The starting design was a nanobody that sat against a HEPN domain-containing protein, with CDR2 along the target's N-terminal stretch and CDR3 against a helical patch. All structures and binding outcomes here were computed, not measured.

Target: MRTRDVDIHKAVDYLKRAEECKNAMYRSCDEREWNASVINAVHCAIAAADAFCIWKLGIRHAGERHEDAVRLFSQTAPEDDSIRKASKHLMELLNIKSESEYGENLMKEKNAILATKHAERLFDFVQNKILK

Starting nanobody: QVQLVESGGGLVRTGGSLRLSCAASGSISSDYVAKWYRQAPGLQREWIATIGTKGRPNYASSVEGRFTGSRENEETVYLYLNNLEPEDTAVYYCEVFDVETLEHYWGQGTQVTVSS

Predicted complex (target, then binder):
Amino acid sequence: MRTRDVDIHKAVDYLKRAEECKNAMYRSCDEREWNASVINAVHCAIAAADAFCIWKLGIRHAGERHEDAVRLFSQTAPEDDSIRKASKHLMELLNIKSESEYGENLMKEKNAILATKHAERLFDFVQNKILK
Amino acid sequence: QVQLVESGGGLVRTGGSLRLSCAASGSISSDYVAKWYRQAPGLQREWIATIGTKGRPNYASSVEGRFTGSRENEETVYLYLNNLEPEDTAVYYCEVFDVETLEHYWGQGTQVTVSS
């Protein structure tokens, strides 16, 4: 799969980007802007996953395939049982990204609530590992 | 199947230097991440260095400025240990993560002992 080397010190910058996307996700959800909320949830997840890959491996995914991004993320800490659950949150959000880019329907409240839960849980996993 | 072998450990005095090497006995892809760890008796394994797929090095703060990691060819990874202190006494391990196969490989470790 295609990757890029990144200074491990930059992991916190990617985490900051993820946090800003998370905050925008909440504001959009509060304003009942379901499409914007889902978009920001996906951006939060991508930035959080990149932060963790950089933190653990000094690399990030740079290819086109979402499945490869999740496979890389899941291998950052294979000894950590909680990585499996975090990887599932990432997969769910990347599948939503594909649907939102190629689907013909607007996102609804149910989609935004689900995306928010996945993004929160993934972000919290990553933040706790990097900042603890 | 790939096996990693660390070498270059030994006994040195405080202030001394060693070069550790980690060699693969089989084929690994050209796209791999190399990592160095150490474990002193009774302590948890400590991450000390990561060398990215393009050779970009990253170090733990405890060793930055004293240790240098490099990839000098596609099959061998080095860790240069300088200004060694008794606290650096540990078994040193290399790990390779092959980005193409998503396989993690570990070596058996090499002992580094730093005397006063």

Numbering runs sequentially along each chain, not by an antibody scheme. CDR2 covered target Asp5 through Ile8, with framework Trp47 also against Ile8. From CDR1, Val33 touched target Ile59 and Lys35 hydrogen-bonded to the target's Lys56 backbone. CDR3's Phe97, Leu102 and His104 gathered around target Gln75. Each mutant was built on the best design so far, the template, and all swaps were in the binder.

The first mutant combined threonine 53 to serine, phenylalanine 97 to arginine and glutamate 100 to aspartate, and was predicted to hinder binding severely. No reliable pose emerged. Phe97 had rested against target Leu57, Leu72 and Gln75, a largely greasy patch that probably suits arginine poorly. Thr53 had bonded to target Asp5 and Glu100 had grazed target Met1, so those swaps may have contributed.

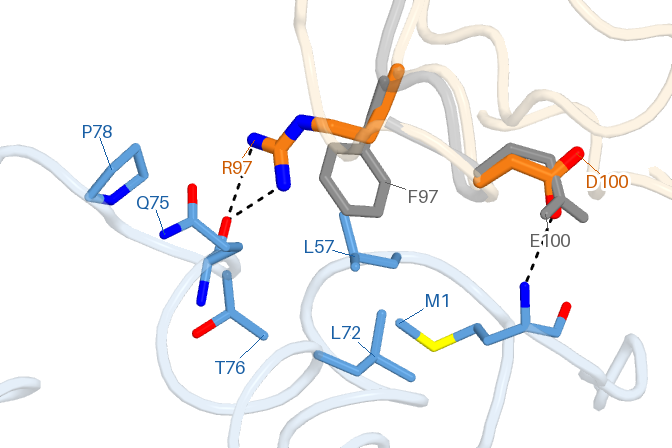
Phenylalanine 97 to arginine and glutamate 100 to aspartate near target Met1, Leu57, Leu72 and Gln75, with old side chains gray, new ones orange and target residues blue. Dashes in these pictures mark polar contacts in a single prediction; the text goes by what most predictions agree on, which may be fewer bonds.

Relative to the template, glycine 52 to tyrosine seemed to strongly disfavor the modelled complex. Gly52 had only brushed target Asp5, and the mutant could not be placed with confidence. Possibly there was no room for a ring, or the loop needed glycine's flexibility.

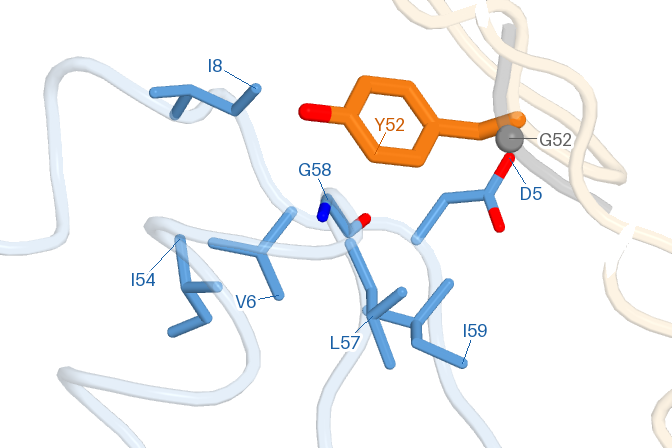
Glycine 52 to tyrosine, overlaid on the template's pose near target Asp5, Val6, Ile8 and Ile59.

With threonine 53 to valine and arginine 56 to leucine in place, predicted binding fell sharply. The pair removed a hydroxyl that bonded to target Asp5 and a salt bridge to target Asp7. With no dependable pose, it was unclear whether either loss was the cause.

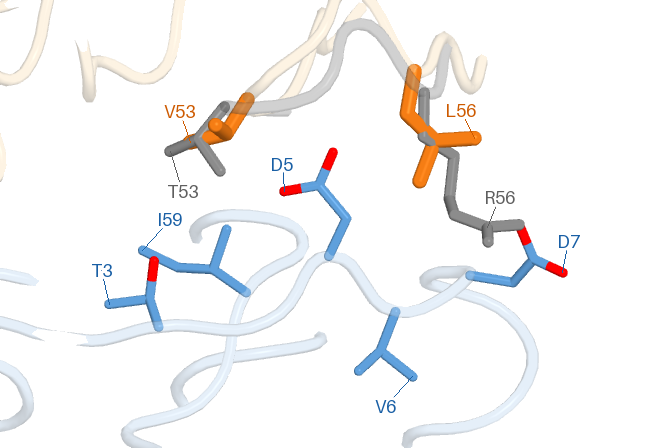
Threonine 53 to valine and arginine 56 to leucine, overlaid on the template's pose near target Asp5, Val6 and Asp7.

For this binder, lysine 54 to tyrosine, phenylalanine 97 to valine and leucine 102 to glutamine were together predicted to hinder binding greatly. The placement became uncertain. Lys54 had lain against target Asp5, and Leu102 against target Met1, Arg71 and Gln75. Shrinking Phe97 while making Leu102 polar plausibly weakened CDR3's hydrophobic contact.

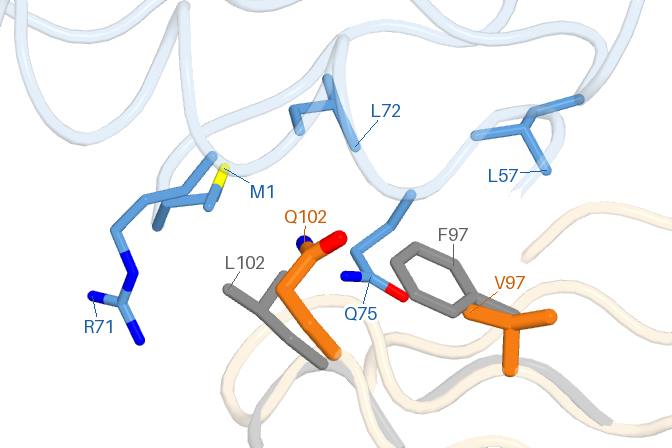
Phenylalanine 97 to valine and leucine 102 to glutamine, overlaid on the template's pose near target Leu57, Arg71, Leu72 and Gln75.

Threonine 53 to valine, lysine 54 to serine and asparagine 58 to glutamine seemed to leave computed complex formation about unchanged, so the template stayed. Val53 kept its backbone bond to target Asp5 but lost the side-chain one, while Ser54 supplied a new one, perhaps compensating. The longer Gln58 reached the backbone of target Val6 as well as Ile8, and binder Arg56 stopped leaning on Asp5.

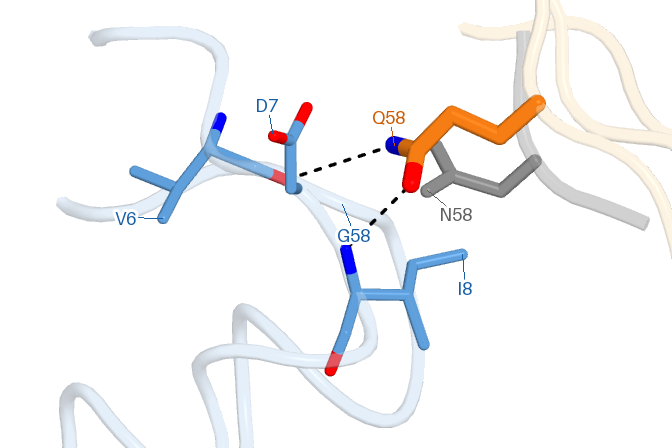
Asparagine 58 to glutamine beside target Val6, Asp7 and Ile8.

With arginine 56 to leucine and leucine 102 to glycine, expected binding dropped steeply. No convincing complex was found. Glycine removed the whole side chain that had covered target Met1, Arg71 and Gln75, a likely cost, though this mutant alone could not separate the swaps.

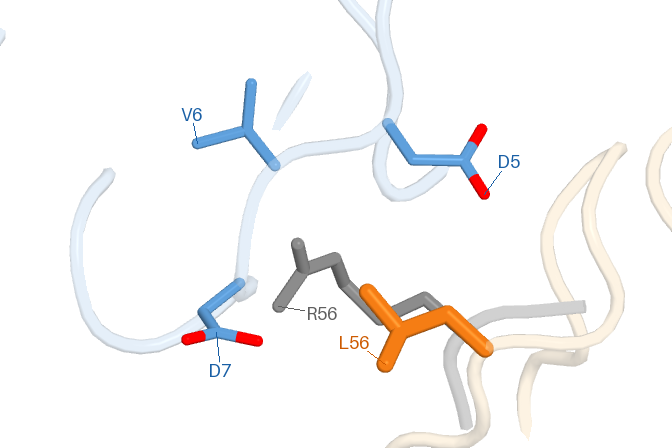
Arginine 56 to leucine, overlaid on the template's pose near target Asp5, Val6 and Asp7.

Lysine 35 to arginine plus leucine 102 to isoleucine was predicted to hinder binding badly. Both are conservative swaps, yet the mutant had no trustworthy pose. A bulkier guanidinium may not reproduce Lys35's bond to the target's Lys56 backbone, and isoleucine's earlier branch may fit poorly where leucine lay.

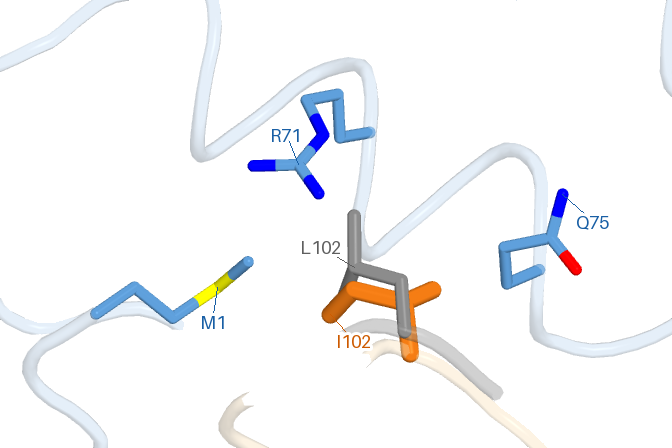
Leucine 102 to isoleucine beside target Met1, Arg71 and Gln75.

Arginine 56 to leucine alone seemed to favor the predicted complex, and this mutant became the template. The salt bridge to target Asp7 disappeared, but Leu56 still nestled against target Asp5 and Val6, and the backbones of binder Gly55 and Leu56 both gained hydrogen bonds to Asp5. A closer backbone fit apparently outweighed the charge pair. The earlier losses involving this swap therefore seem to have depended on its companions.

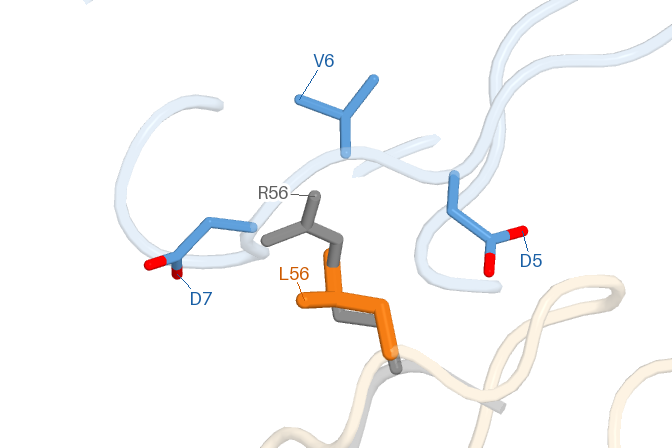
Arginine 56 to leucine beside target Asp5, Val6 and Asp7.

With aspartate 31 to asparagine, threonine 53 to proline and lysine 54 to serine in place, predicted binding rose, and all were carried forward. Asp31 had scarcely reached target Met1, whereas Asn31 bonded to its backbone. Pro53 traded threonine's bonds to target Asp5 for nonpolar contact with target Ile59, and may have stiffened the loop. Ser54 preserved lysine's contacts with Asp5. The gain belonged to the set, since no swap was isolated.

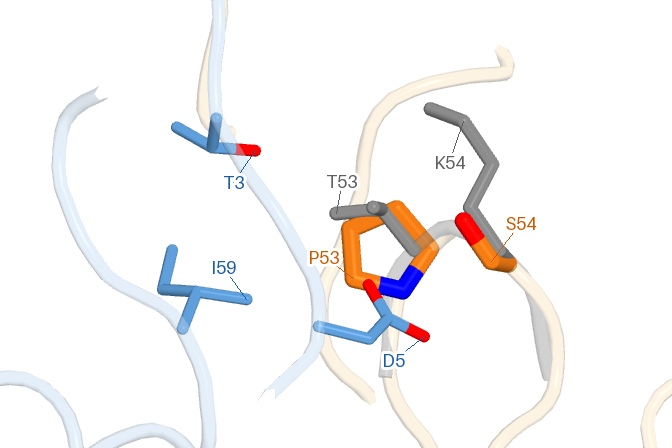
Threonine 53 to proline and lysine 54 to serine beside target Thr3, Asp5 and Ile59.

For this binder, alanine 34 to valine was computed to be roughly binding-neutral and was not kept. Neither residue made lasting contact with the target, and the extra bulk was apparently tolerated.

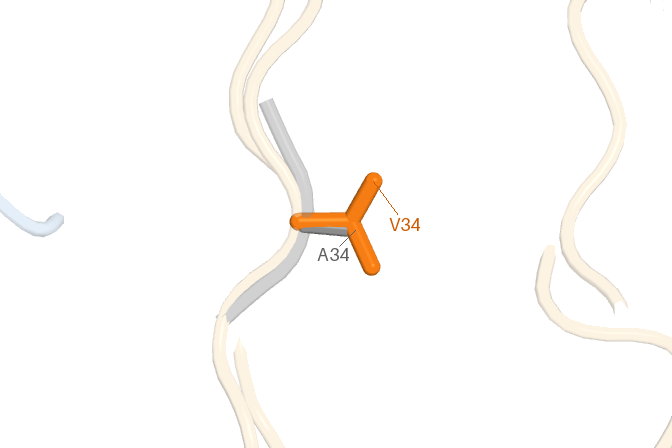
Alanine 34 to valine, with no target residue close enough to draw.

Relative to the template, asparagine 31 to aspartate with glycine 55 to lysine seemed to heavily disfavor modelled complex formation. Asp31 lost the bond to target Met1, and Lys55 only skimmed target Asp5 where glycine had bonded. Binder Leu56 also let go of Asp5, and Pro53 of target Ile59, although binder Tyr59 gained a backbone bond to target His9. These neighboring losses suggest that glycine allowed a CDR2 turn that lysine could not easily adopt.

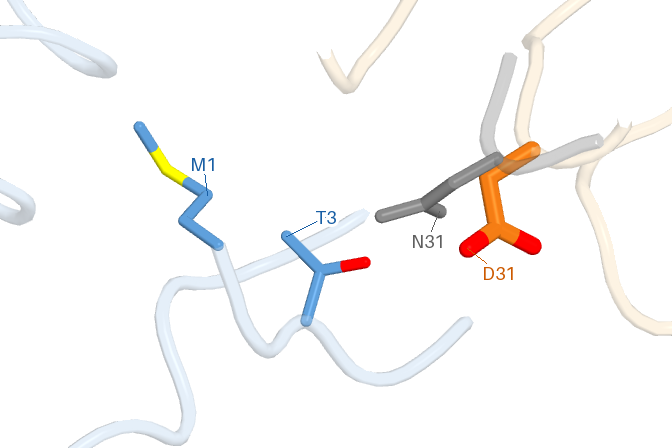
Asparagine 31 to aspartate beside target Met1 and Thr3.

With asparagine 58 to serine and glutamate 103 to lysine, computed binding rose, giving a new template. The smaller Ser58 kept asparagine's contacts with target Ile8 and added a hydrogen bond to target Asp7, while the backbone of binder Tyr59 bonded to target His9. Binder position 103 had no stable contact before or after. The visible gains thus lay around Ser58, but a longer-range effect of the charge reversal could not be excluded.

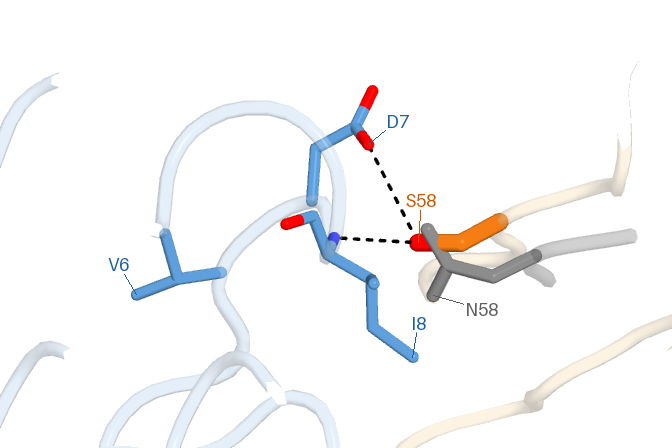
Asparagine 58 to serine beside target Val6, Asp7 and Ile8.

Threonine 50 to methionine, leucine 56 to asparagine and tyrosine 59 to leucine were together predicted to hinder binding. Met50 lay against target Lys56 and Leu57 instead of Ile8, and binder Asn56 and Leu59 made no lasting contacts. Binder Gly55 and Ser58 lost their bonds to target Asp5 and Asp7, respectively. CDR2 appeared to have loosened by more than a new bond from its Ser54 to Asp5 could offset.

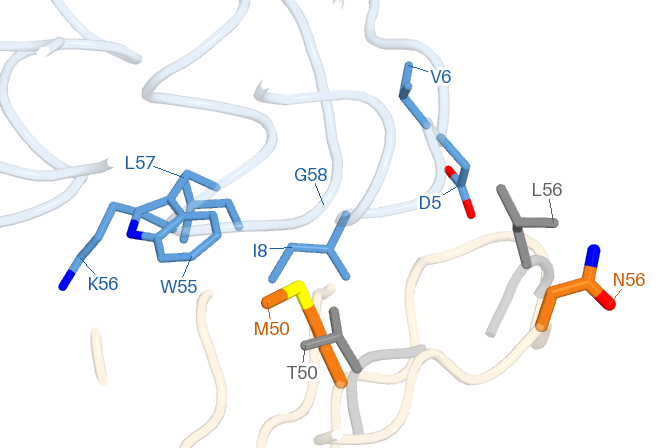
Threonine 50 to methionine and leucine 56 to asparagine near target Asp5, Val6, Ile8, Lys56 and Leu57.

Serine 54 to lysine, leucine 56 to arginine and serine 58 to asparagine seemed to strongly disfavor the predicted complex. Restoring these starting residues put the nanobody in a different pose. Lys54 formed a salt bridge with target Asp5, but Arg56 moved to target Ile8 and Trp55, and Asn58 to the target's Lys56 backbone. The backbone bonds from binder positions 54 and 56 to Asp5 were gone, again suggesting that a charge pair was no substitute.

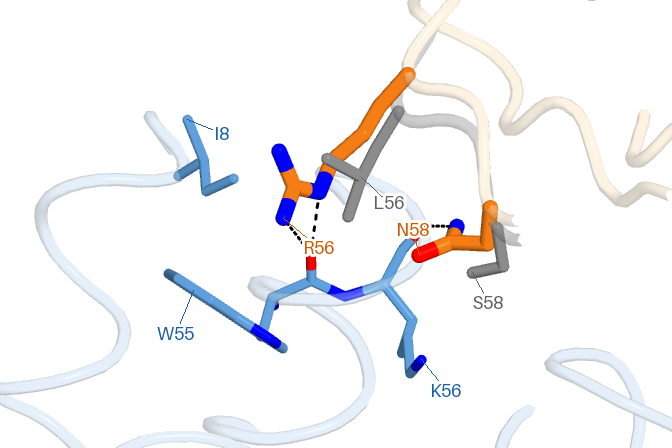
Leucine 56 to arginine and serine 58 to asparagine near target Ile8, Trp55 and Lys56, with the template overlaid on the new pose.

With valine 33 to isoleucine, serine 58 to valine and phenylalanine 97 to leucine in place, expected binding fell a long way. There was no credible pose to inspect. Val58 lacked a hydroxyl for target Asp7, Ile33 added bulk where valine had met target Leu57 and Ile59, and Leu97 offered less surface than the ring. Any of these could have mattered.

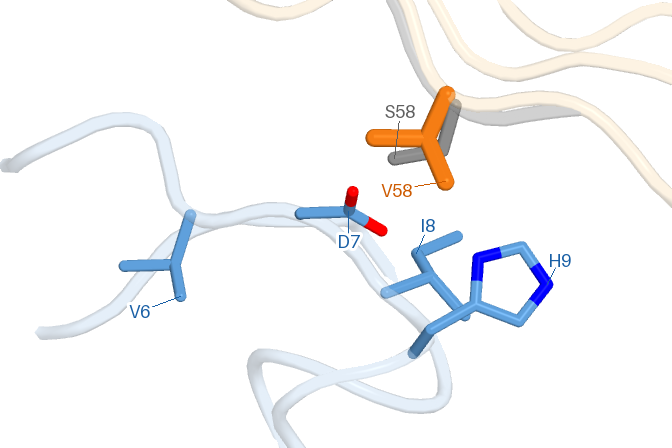
Serine 58 to valine, overlaid on the template's pose near target Asp7, Ile8 and His9.

Lysine 103 to arginine was predicted to be about binding-neutral, so lysine stayed. Both side chains are positive, and neither held a contact with the target.

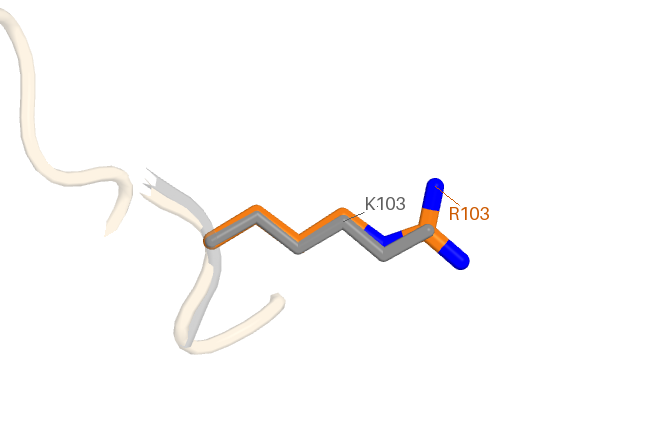
Lysine 103 to arginine, with no target residue near enough to show.

The best design overall, predicted to bind far better than the start, carried aspartate 31 to asparagine, threonine 53 to proline, lysine 54 to serine, arginine 56 to leucine, asparagine 58 to serine and glutamate 103 to lysine. Its interface was modelled with confidence.

Final nanobody: QVQLVESGGGLVRTGGSLRLSCAASGSISSNYVAKWYRQAPGLQREWIATIGPSGLPSYASSVEGRFTGSRENEETVYLYLNNLEPEDTAVYYCEVFDVETLKHYWGQGTQVTVSS

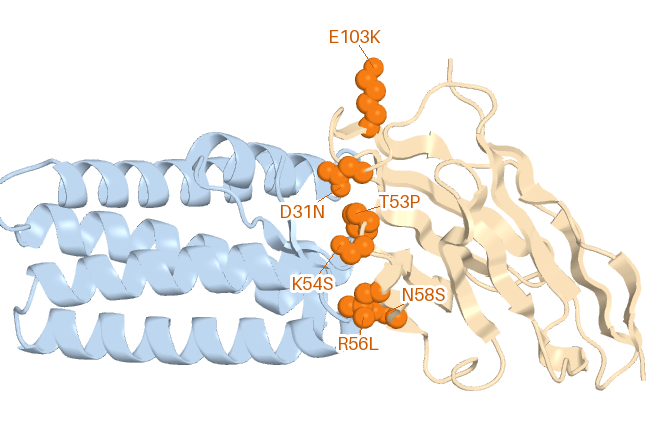
The final complex, with the target pale blue, the binder pale orange and side chains that differ from the start as orange spheres.

Against this target, the predictions favored a CDR2 whose backbone follows target Asp5 through His9 closely. On the binder, that meant Ser54, Gly55 and a nonpolar Leu56 bonding to Asp5 through their main chain, a small hydroxyl at 58 for Asp7, and the Tyr59 backbone for His9. Binder Trp47 and Thr50 covered target Ile8, compact nonpolar Val33 and Pro53 met target Ile59, and a neutral amide at binder 31 reached target Met1.

They also favored keeping the binder's Lys35, aromatic Phe97 and aliphatic Leu102 against the target's helices. Every mutant that altered one of these fared far worse, though always alongside other swaps. The predictions argued against putting large side chains in place of binder Gly52 or, less certainly, Gly55, and against trading CDR2's backbone hydrogen bonds for salt bridges to the target's aspartates.